# Reading a nanobody interface, swap by swap

The target is a SLAP domain-containing protein from Bacillaceae, and the binder is a nanobody. All structures and changes in binding described here come from computation, not experiment.

Target sequence: MTLLFEEKWDRTIAPRDRQMFQTIYEQNPIEKGRLKFVPVRAAFNHQGCVLASVCILNGTEDWLLQDRLLYYKEKDDVVAKERFTHDLIIPSMTAVPWTFIYHPNSFIQPPSLHNWDISL

Starting nanobody: EVQLVESGGGLVQPGGSLRLSCAASGRTSSIYTMAWFRQAPGQEREFVAGISRSGDSTLYADSVRGRFTNSRDNSKNTLYLQMNSLRAEDTAVYYCAATEQNFFSWEHLYLAIIYWGQGTLVTVSS

The two are predicted to dock like this:
């Protein structure tokens, strides 16, 4: 099991933030057979997009972030869904931080940014 | 919340220099990346320069590389843009921008921005 930062961010991340993700990784064991998105923070940008930062915990086979429909939920309600493609492979038994950006045209209802998660 | 206020814009001749400042106030400890964008009339807002929280990493648009220098003084919560060898095409409103986000693709920096200043006008005219 390991915590892996995407290459560009690994070179530039501040030590304080590295320690923060290390703590999240230590508090959230990777469960074999399970893909989980641990919420870290969410915010709106200037266009009303939701920027949702998570730690992706991959207990499955190598997971390619390509053409993946991901649901942004609040208190079990689907608030947004969007399809993501990135050149990011998350190895088996590996944790990777990432930020998903949901555009307003994907909103089924207005986001509040409370009690949220991301799932398949 | 964070407020960003730009200053230092003005009228300058081609080949001249200006230094822009952006003062950040409020909950500034949450700011990670700061950047400059600019917008000429009738055009989309475009990236100019970005700088990491530590100041160790900077990125410039190709159109300004070698002429502009982005820097940041965290003790003063201030972002600077030194603009040298100015050209007519640099005429634009310059915006200070900031985000609390990390772990996004660099090409998505515009979408990662949460805070914008009101802008300062730079006019390069002979």
């Amino acid at each position: 099991m390991t915590l892996l930062f995407e290459e560009k961010w690994d070179r530039t991340i501040a030590p304080r933030d590295r320690q923060m993700f290390q703590t999240i990784y230590e508090q959230n064991p990777i469960e074999k057979g399970r893909l989980k998105f641990v919420p870290v923070r969410a915010a709106f940008n200037h266009q009303g997009c939701v920027l949702a930062s998570v730690c992706i915990l991959n207990g499955t086979e190598d997971w390619l972030l390509q053409d993946r429909l991901l649901y942004y939920k609040e208190k079990d309600d689907v608030v947004a869904k969007e399809r993501f493609t990135h050149d990011l492979i998350i190895p088996s038994m590996t944790a990777v931080p990432w930020t998903f950006i949901y555009h307003p045209n994907s909103f089924i209802q207005p986001p509040s940014l409370h009690n949220w998660d991301i799932s398949l | 919340e964070v407020q960003l206020v730009e200053s230092g814009g003005g009228l300058v001749q081609p080949g001249g220099s200006l230094r822009l400042s952006c003062a950040a106030s409020g909950r500034t400890s949450s700011i990670y990346t700061m950047a400059w964008f600019r917008q000429a009339p009738g055009q989309e807002r475009e990236f100019v320069a970005g700088i990491s929280r530590s100041g160790d990493s900077t990125l410039y648009a190709d159109s300004v590389r070698g002429r502009f220098t982005n820097s940041r003084d965290n003790s003063k919560n201030t972002l600077y843009l030194q603009m040298n060898s100015l050209r007519a095409e640099d005429t634009a409103v310059y915006y200070c921008a900031a985000t609390e986000q990390n772990f996004f693709s660099w090409e998505h920096l515009y979408l990662a921005i949460i805070y914008w200043g009101q802008g300062t006008l730079v006019t390069v005219s002979s």

Residues are numbered sequentially along each chain. The nanobody sits on the target mainly through CDR3, its third binding loop. There, Phe103 lies among target Phe5, Trp9, Ile13, Phe21, Pro97 and Trp98, and its backbone pairs with that of target Thr99. Tyr32 in CDR1 and Trp116 in the framework also make contact.

Each mutant is built on and compared with the reference, the best design so far, beginning with this one.

## Phe103→Leu + Ser105→Val + His108→Thr

What do these CDR3 swaps do together?

Prediction: The calculation disfavors them and gives no reliable pose. In the reference, Phe103 fills a hydrophobic pocket, Ser105 hydrogen-bonds to target His86, and His108 makes little contact. No single swap can be blamed.

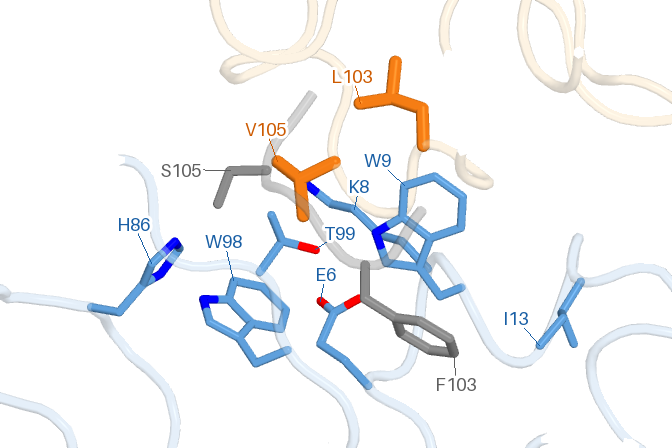
Phe103→Leu + Ser105→Val overlaid on the reference near target Trp9, His86 and Trp98, with old side chains gray, new ones orange and target residues blue. Throughout, dashed lines are the polar contacts of just the one model drawn; some don't hold up in repeat predictions, and the text doesn't count them.

## Tyr32→Leu + Ser57→His + Leu111→Val

How does a swap in each binding loop fare?

Prediction: Modelled affinity decreases, and the pose is uncertain. Leucine lacks the hydroxyl with which Tyr32 bonds to the backbone of target Ala14, a possible cost. Ser57 only grazes target Thr12, while Leu111 bonds through its backbone to target Asn45.

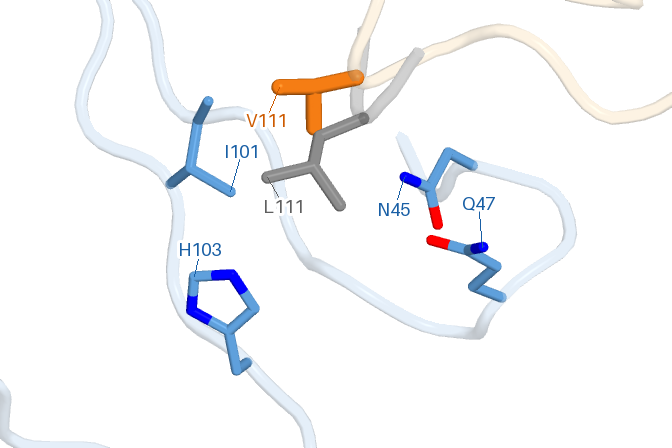
Leu111→Val near target Asn45, Ile101 and His103.

## Gln101→Glu + Ser105→Phe + Leu111→Met

What if CDR3 takes an acid, a ring and a methionine?

Prediction: The trio is predicted to destabilize the complex, with no dependable pose. Gln101 lies against target Arg41 and Leu51 and hydrogen-bonds to Ser53. Charge there or bulk at 105 might fit poorly, but neither is isolated.

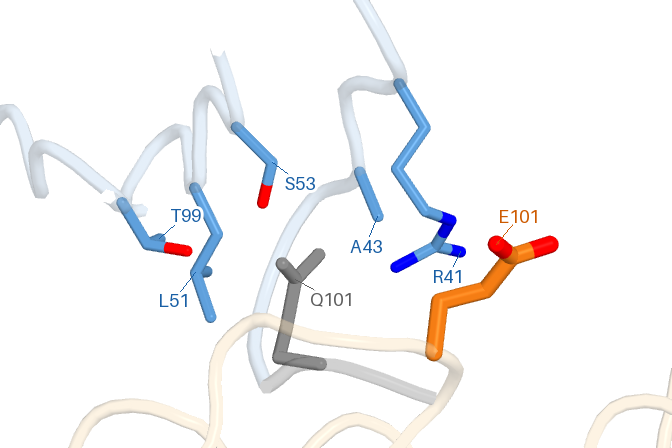
Gln101→Glu overlaid on the reference near target Arg41, Leu51 and Ser53.

## Tyr32→Ile + Ser57→Ala + Phe104→Tyr

What follows when CDR1 and CDR2 lose hydroxyls and CDR3 gains one?

Prediction: Computed affinity falls. Tyr32 and Phe104 both rest on target Trp9 in the reference, so that packing may suffer, although the mutant cannot be placed reliably.

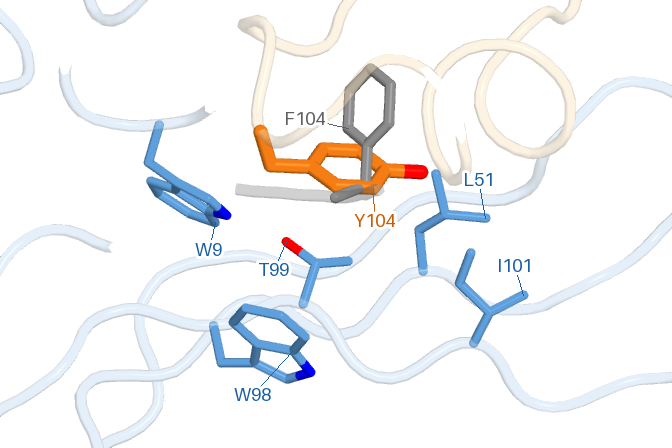
Phe104→Tyr beside target Trp9, Trp98 and Thr99.

## Ser105→Lys

How does a lone lysine swap in CDR3 fare?

Prediction: It is disfavored by the calculation. The small serine that bonds to target His86 gives way to a long, positive side chain. Room may be limited here, but the new pose is too uncertain to tell.

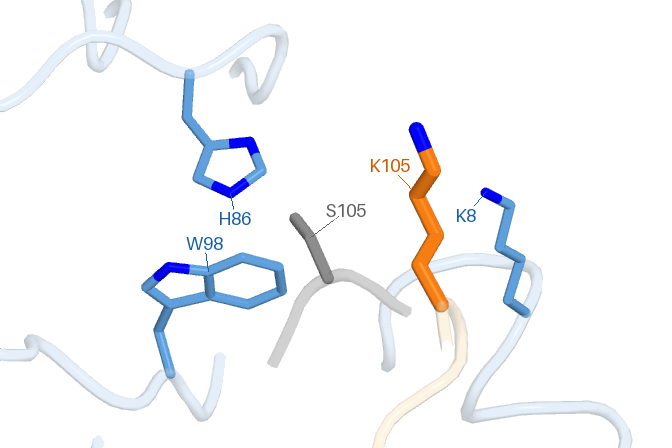
Ser105→Lys overlaid on the reference near target Lys8, His86 and Trp98.

## Arg53→Ile + Asn102→Thr + Phe103→His

What comes of removing a CDR2 charge while changing two CDR3 neighbors?

Prediction: Expected affinity decreases, and no clear pose emerges. Losing Arg53 should ease repulsion from target Arg16, but polar histidine may suit the Phe103 pocket poorly. Asn102, which touches target Trp9, changes too.

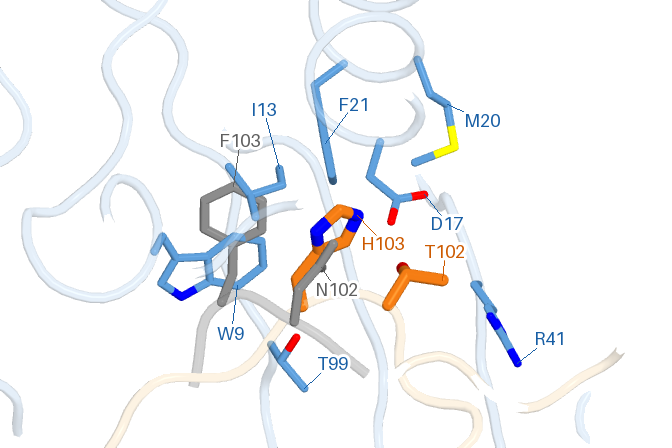
Asn102→Thr + Phe103→His near target Trp9, Phe21 and Thr99.

## His108→Gln

What does exchanging this CDR3 ring for an amide do?

Prediction: It is predicted to stabilize the complex greatly. Histidine only brushes target His86 and Ile101, whereas glutamine packs against both, perhaps because its flexible chain settles more closely. This mutant becomes the reference.

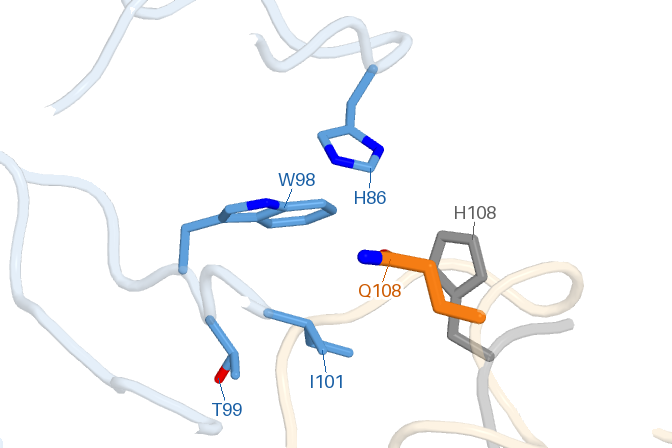
His108→Gln beside target His86 and Ile101.

## Phe103→Ile

How does isoleucine compare with phenylalanine at this CDR3 position?

Prediction: Modelled affinity drops. Isoleucine keeps neither the pocket contacts nor the backbone bond to target Thr99. Binder Phe104 picks up target Pro97 and Trp98, while binder Trp116 loses target His46. Hydrophobicity alone seems insufficient without the ring's shape.

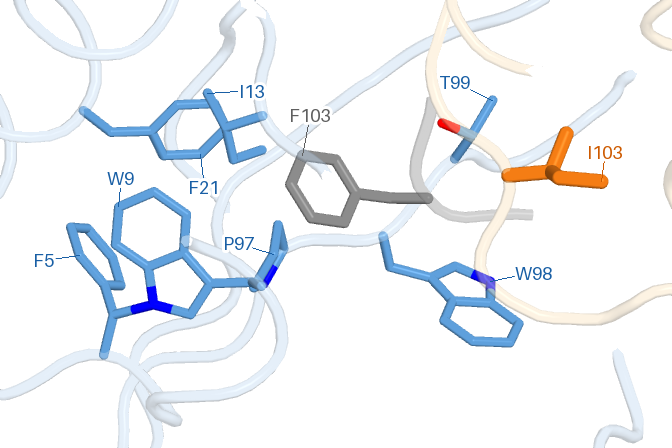
Phe103→Ile with target Phe5, Trp9, Phe21 and Trp98.

## Tyr32→Leu + Asn102→Asp + Phe103→Ile

What if that isoleucine comes with a neighboring acid and a CDR1 leucine?

Prediction: The calculation strongly disfavors the set and yields no trustworthy pose. Beyond the cost seen for isoleucine alone, Tyr32's hydrogen bonds to target Ala14 and Asp17 cannot survive, and Asp102 might repel that same aspartate.

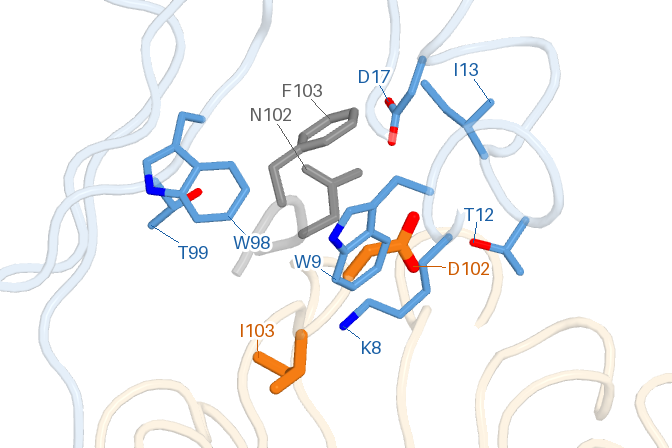
Asn102→Asp + Phe103→Ile overlaid on the reference near target Trp9, Ile13 and Asp17.

## Tyr110→Ser

What is the effect of shrinking this CDR3 side chain?

Prediction: Computed affinity decreases. Tyrosine only skims target Gln47, and serine makes no lasting contact. So small a difference does not explain the result.

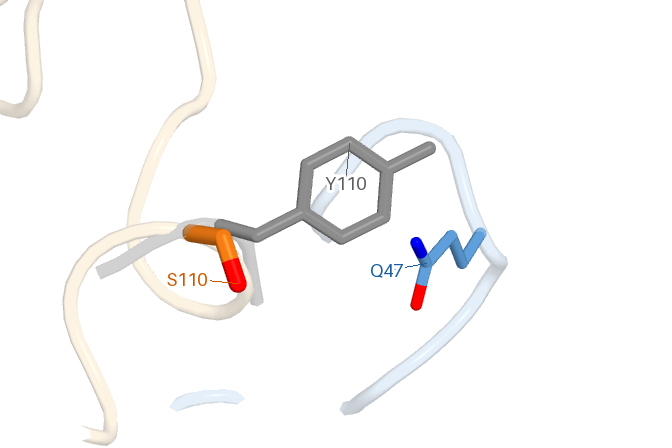
Tyr110→Ser near target Gln47.

## Gln101→Phe + Asn102→Phe + Leu111→Asp

How do two rings and an acid in CDR3 fare?

Prediction: Modelled affinity increases sharply. Phe101 gives up glutamine's hydrogen bonds but adds target Ala42 and Ala43 to its contacts with Arg41 and Leu51. Phe102 keeps target Trp9 and the backbone bond to Thr99, and also reaches Asp17, Phe21 and Arg41. Asp111 retains leucine's contacts and adds a hydrogen bond to target His103, while CDR2 gains bonds to target Thr12.

Burying more nonpolar surface plausibly helps, though the credit cannot be divided. All three swaps join the reference.

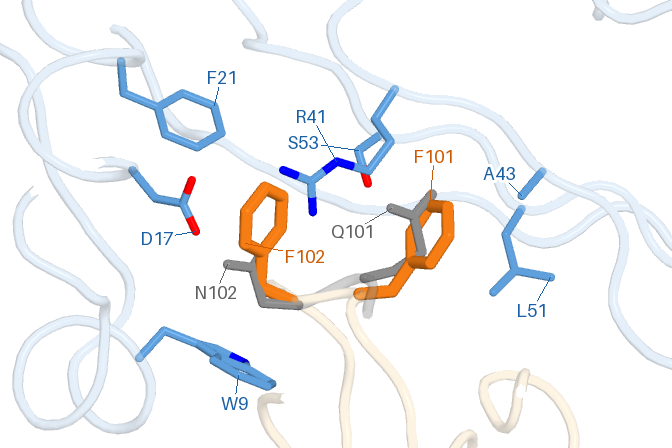
Gln101→Phe + Asn102→Phe among target Trp9, Phe21, Arg41 and Leu51.

## Phe103→Leu + Phe104→Val + Ile113→Gln

What if two CDR3 rings turn aliphatic and position 113 turns polar?

Prediction: This is predicted to destabilize the complex severely. Leu103 keeps the backbone pairing but misses target Phe5 and Ile13. Val104 leans on target Thr99 instead of Trp9, and position 113 stays marginal. Thinner packing may be responsible, along with lost CDR2 bonds to target Thr12.

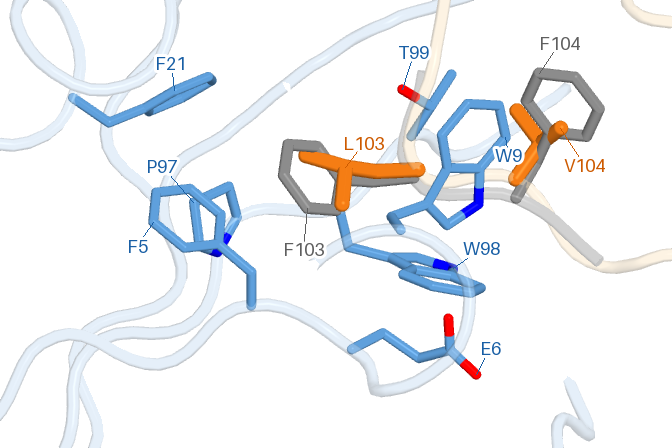
Phe103→Leu + Phe104→Val near target Phe5, Trp9 and Thr99.

## Phe103→Trp

How does a larger aromatic side chain do here?

Prediction: The calculation heavily disfavors it. Tryptophan loses target Phe5, Trp9 and the Thr99 backbone bond. Elsewhere, binder Tyr32 leaves target Trp9, and binder Arg27 nears the like-charged target Arg16. The pocket appears to select for shape, with extra bulk shifting the nanobody.

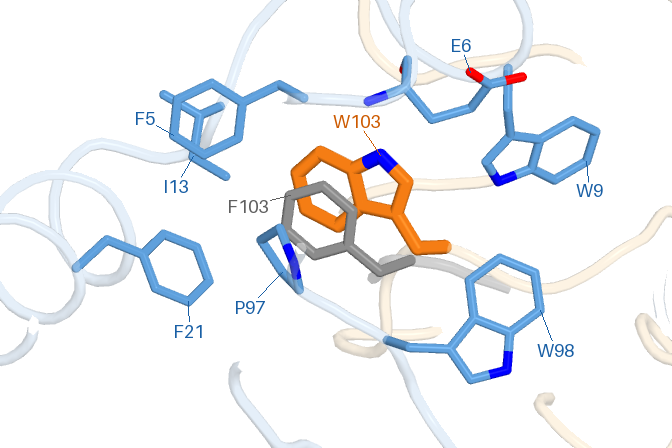
Phe103→Trp with target Phe5, Trp9, Ile13 and Phe21.

## Ser52→Asn + Ser54→His + Ile113→Ser

What results from enlarging two CDR2 serines and shrinking a CDR3 residue?

Prediction: The calculation favors this mutant. Asn52 packs against target Thr12, which serine scarcely reaches. His54 also rests on Thr12 and hydrogen-bonds to the backbone of target Arg11, although binder positions 53 and 54 lose their own backbone bonds to Thr12. Ser113 stays peripheral. A closer CDR2 fit may explain the gain, and all three swaps are carried forward.

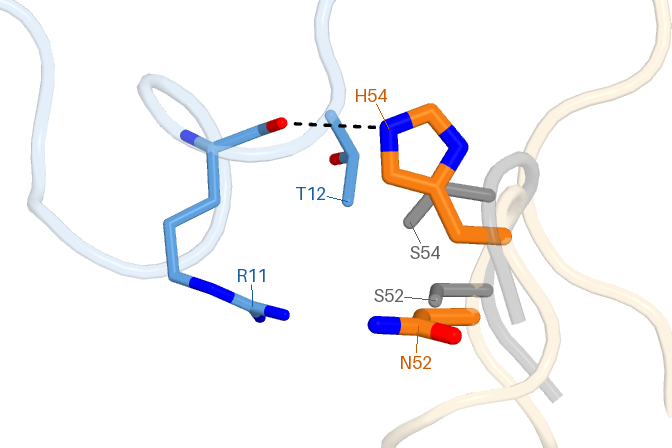
Ser52→Asn + Ser54→His beside target Arg11 and Thr12.

## Arg53→Tyr + Phe103→Val + Ser105→Asp

What happens with tyrosine in CDR2 and valine and aspartate in CDR3?

Prediction: Expected affinity decreases steeply. Val103 loses the pocket and backbone pairing, merely grazing target Trp9. Tyr53 touches target Thr12 without arginine's hydrogen bond, and Asp105, like the serine it replaces, makes little contact. The lost ring is a likely cause, given the single swaps at 103, but is not isolated here.

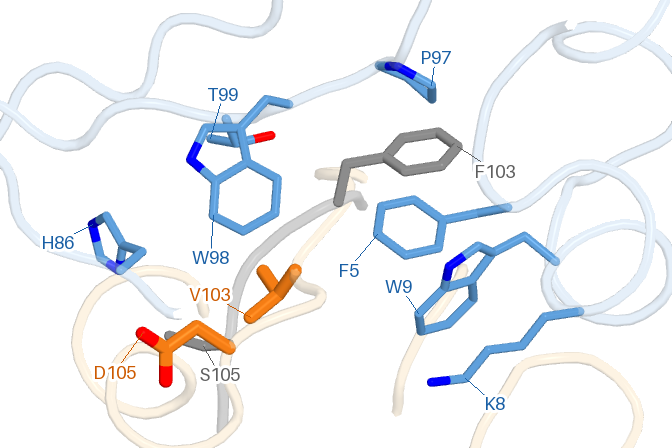
Phe103→Val + Ser105→Asp near target Trp9, His86 and Trp98.

## The final design and what this target wants

The best design carries Ser52→Asn + Ser54→His + Gln101→Phe + Asn102→Phe + His108→Gln + Leu111→Asp + Ile113→Ser. Its predicted affinity is far above the starting design's, and its interface is modelled with confidence.

Final nanobody: EVQLVESGGGLVQPGGSLRLSCAASGRTSSIYTMAWFRQAPGQEREFVAGINRHGDSTLYADSVRGRFTNSRDNSKNTLYLQMNSLRAEDTAVYYCAATEFFFFSWEQLYDASIYWGQGTLVTVSS

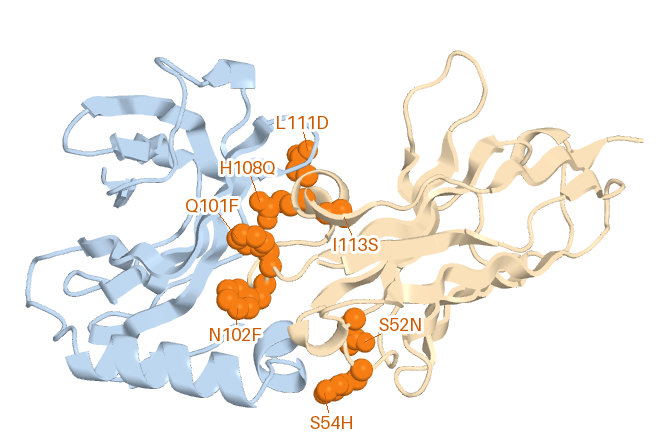
The whole final complex, with the target pale blue, the binder pale orange and side chains that differ from the start as orange spheres.

The predictions favor a run of phenylalanines at binder positions 101 to 104, covering the target around Trp9, Phe21 and Leu51 and held by backbone bonds to Thr99. Phe103 has the clearest support, since isoleucine and tryptophan each lower predicted affinity on their own.

Around this core, they favor polar side chains that also pack: Gln108 against target His86 and Ile101, Asp111 at target His103, and Asn52 and His54 at target Thr12. Of these, only Gln108 is tested alone. Binder Tyr32, bonded to target Ala14 and Asp17, also seems worth keeping, though it is only ever swapped alongside other residues.

The calculations argue against resizing the ring at 103, placing lysine at 105 or trimming Tyr110 to serine.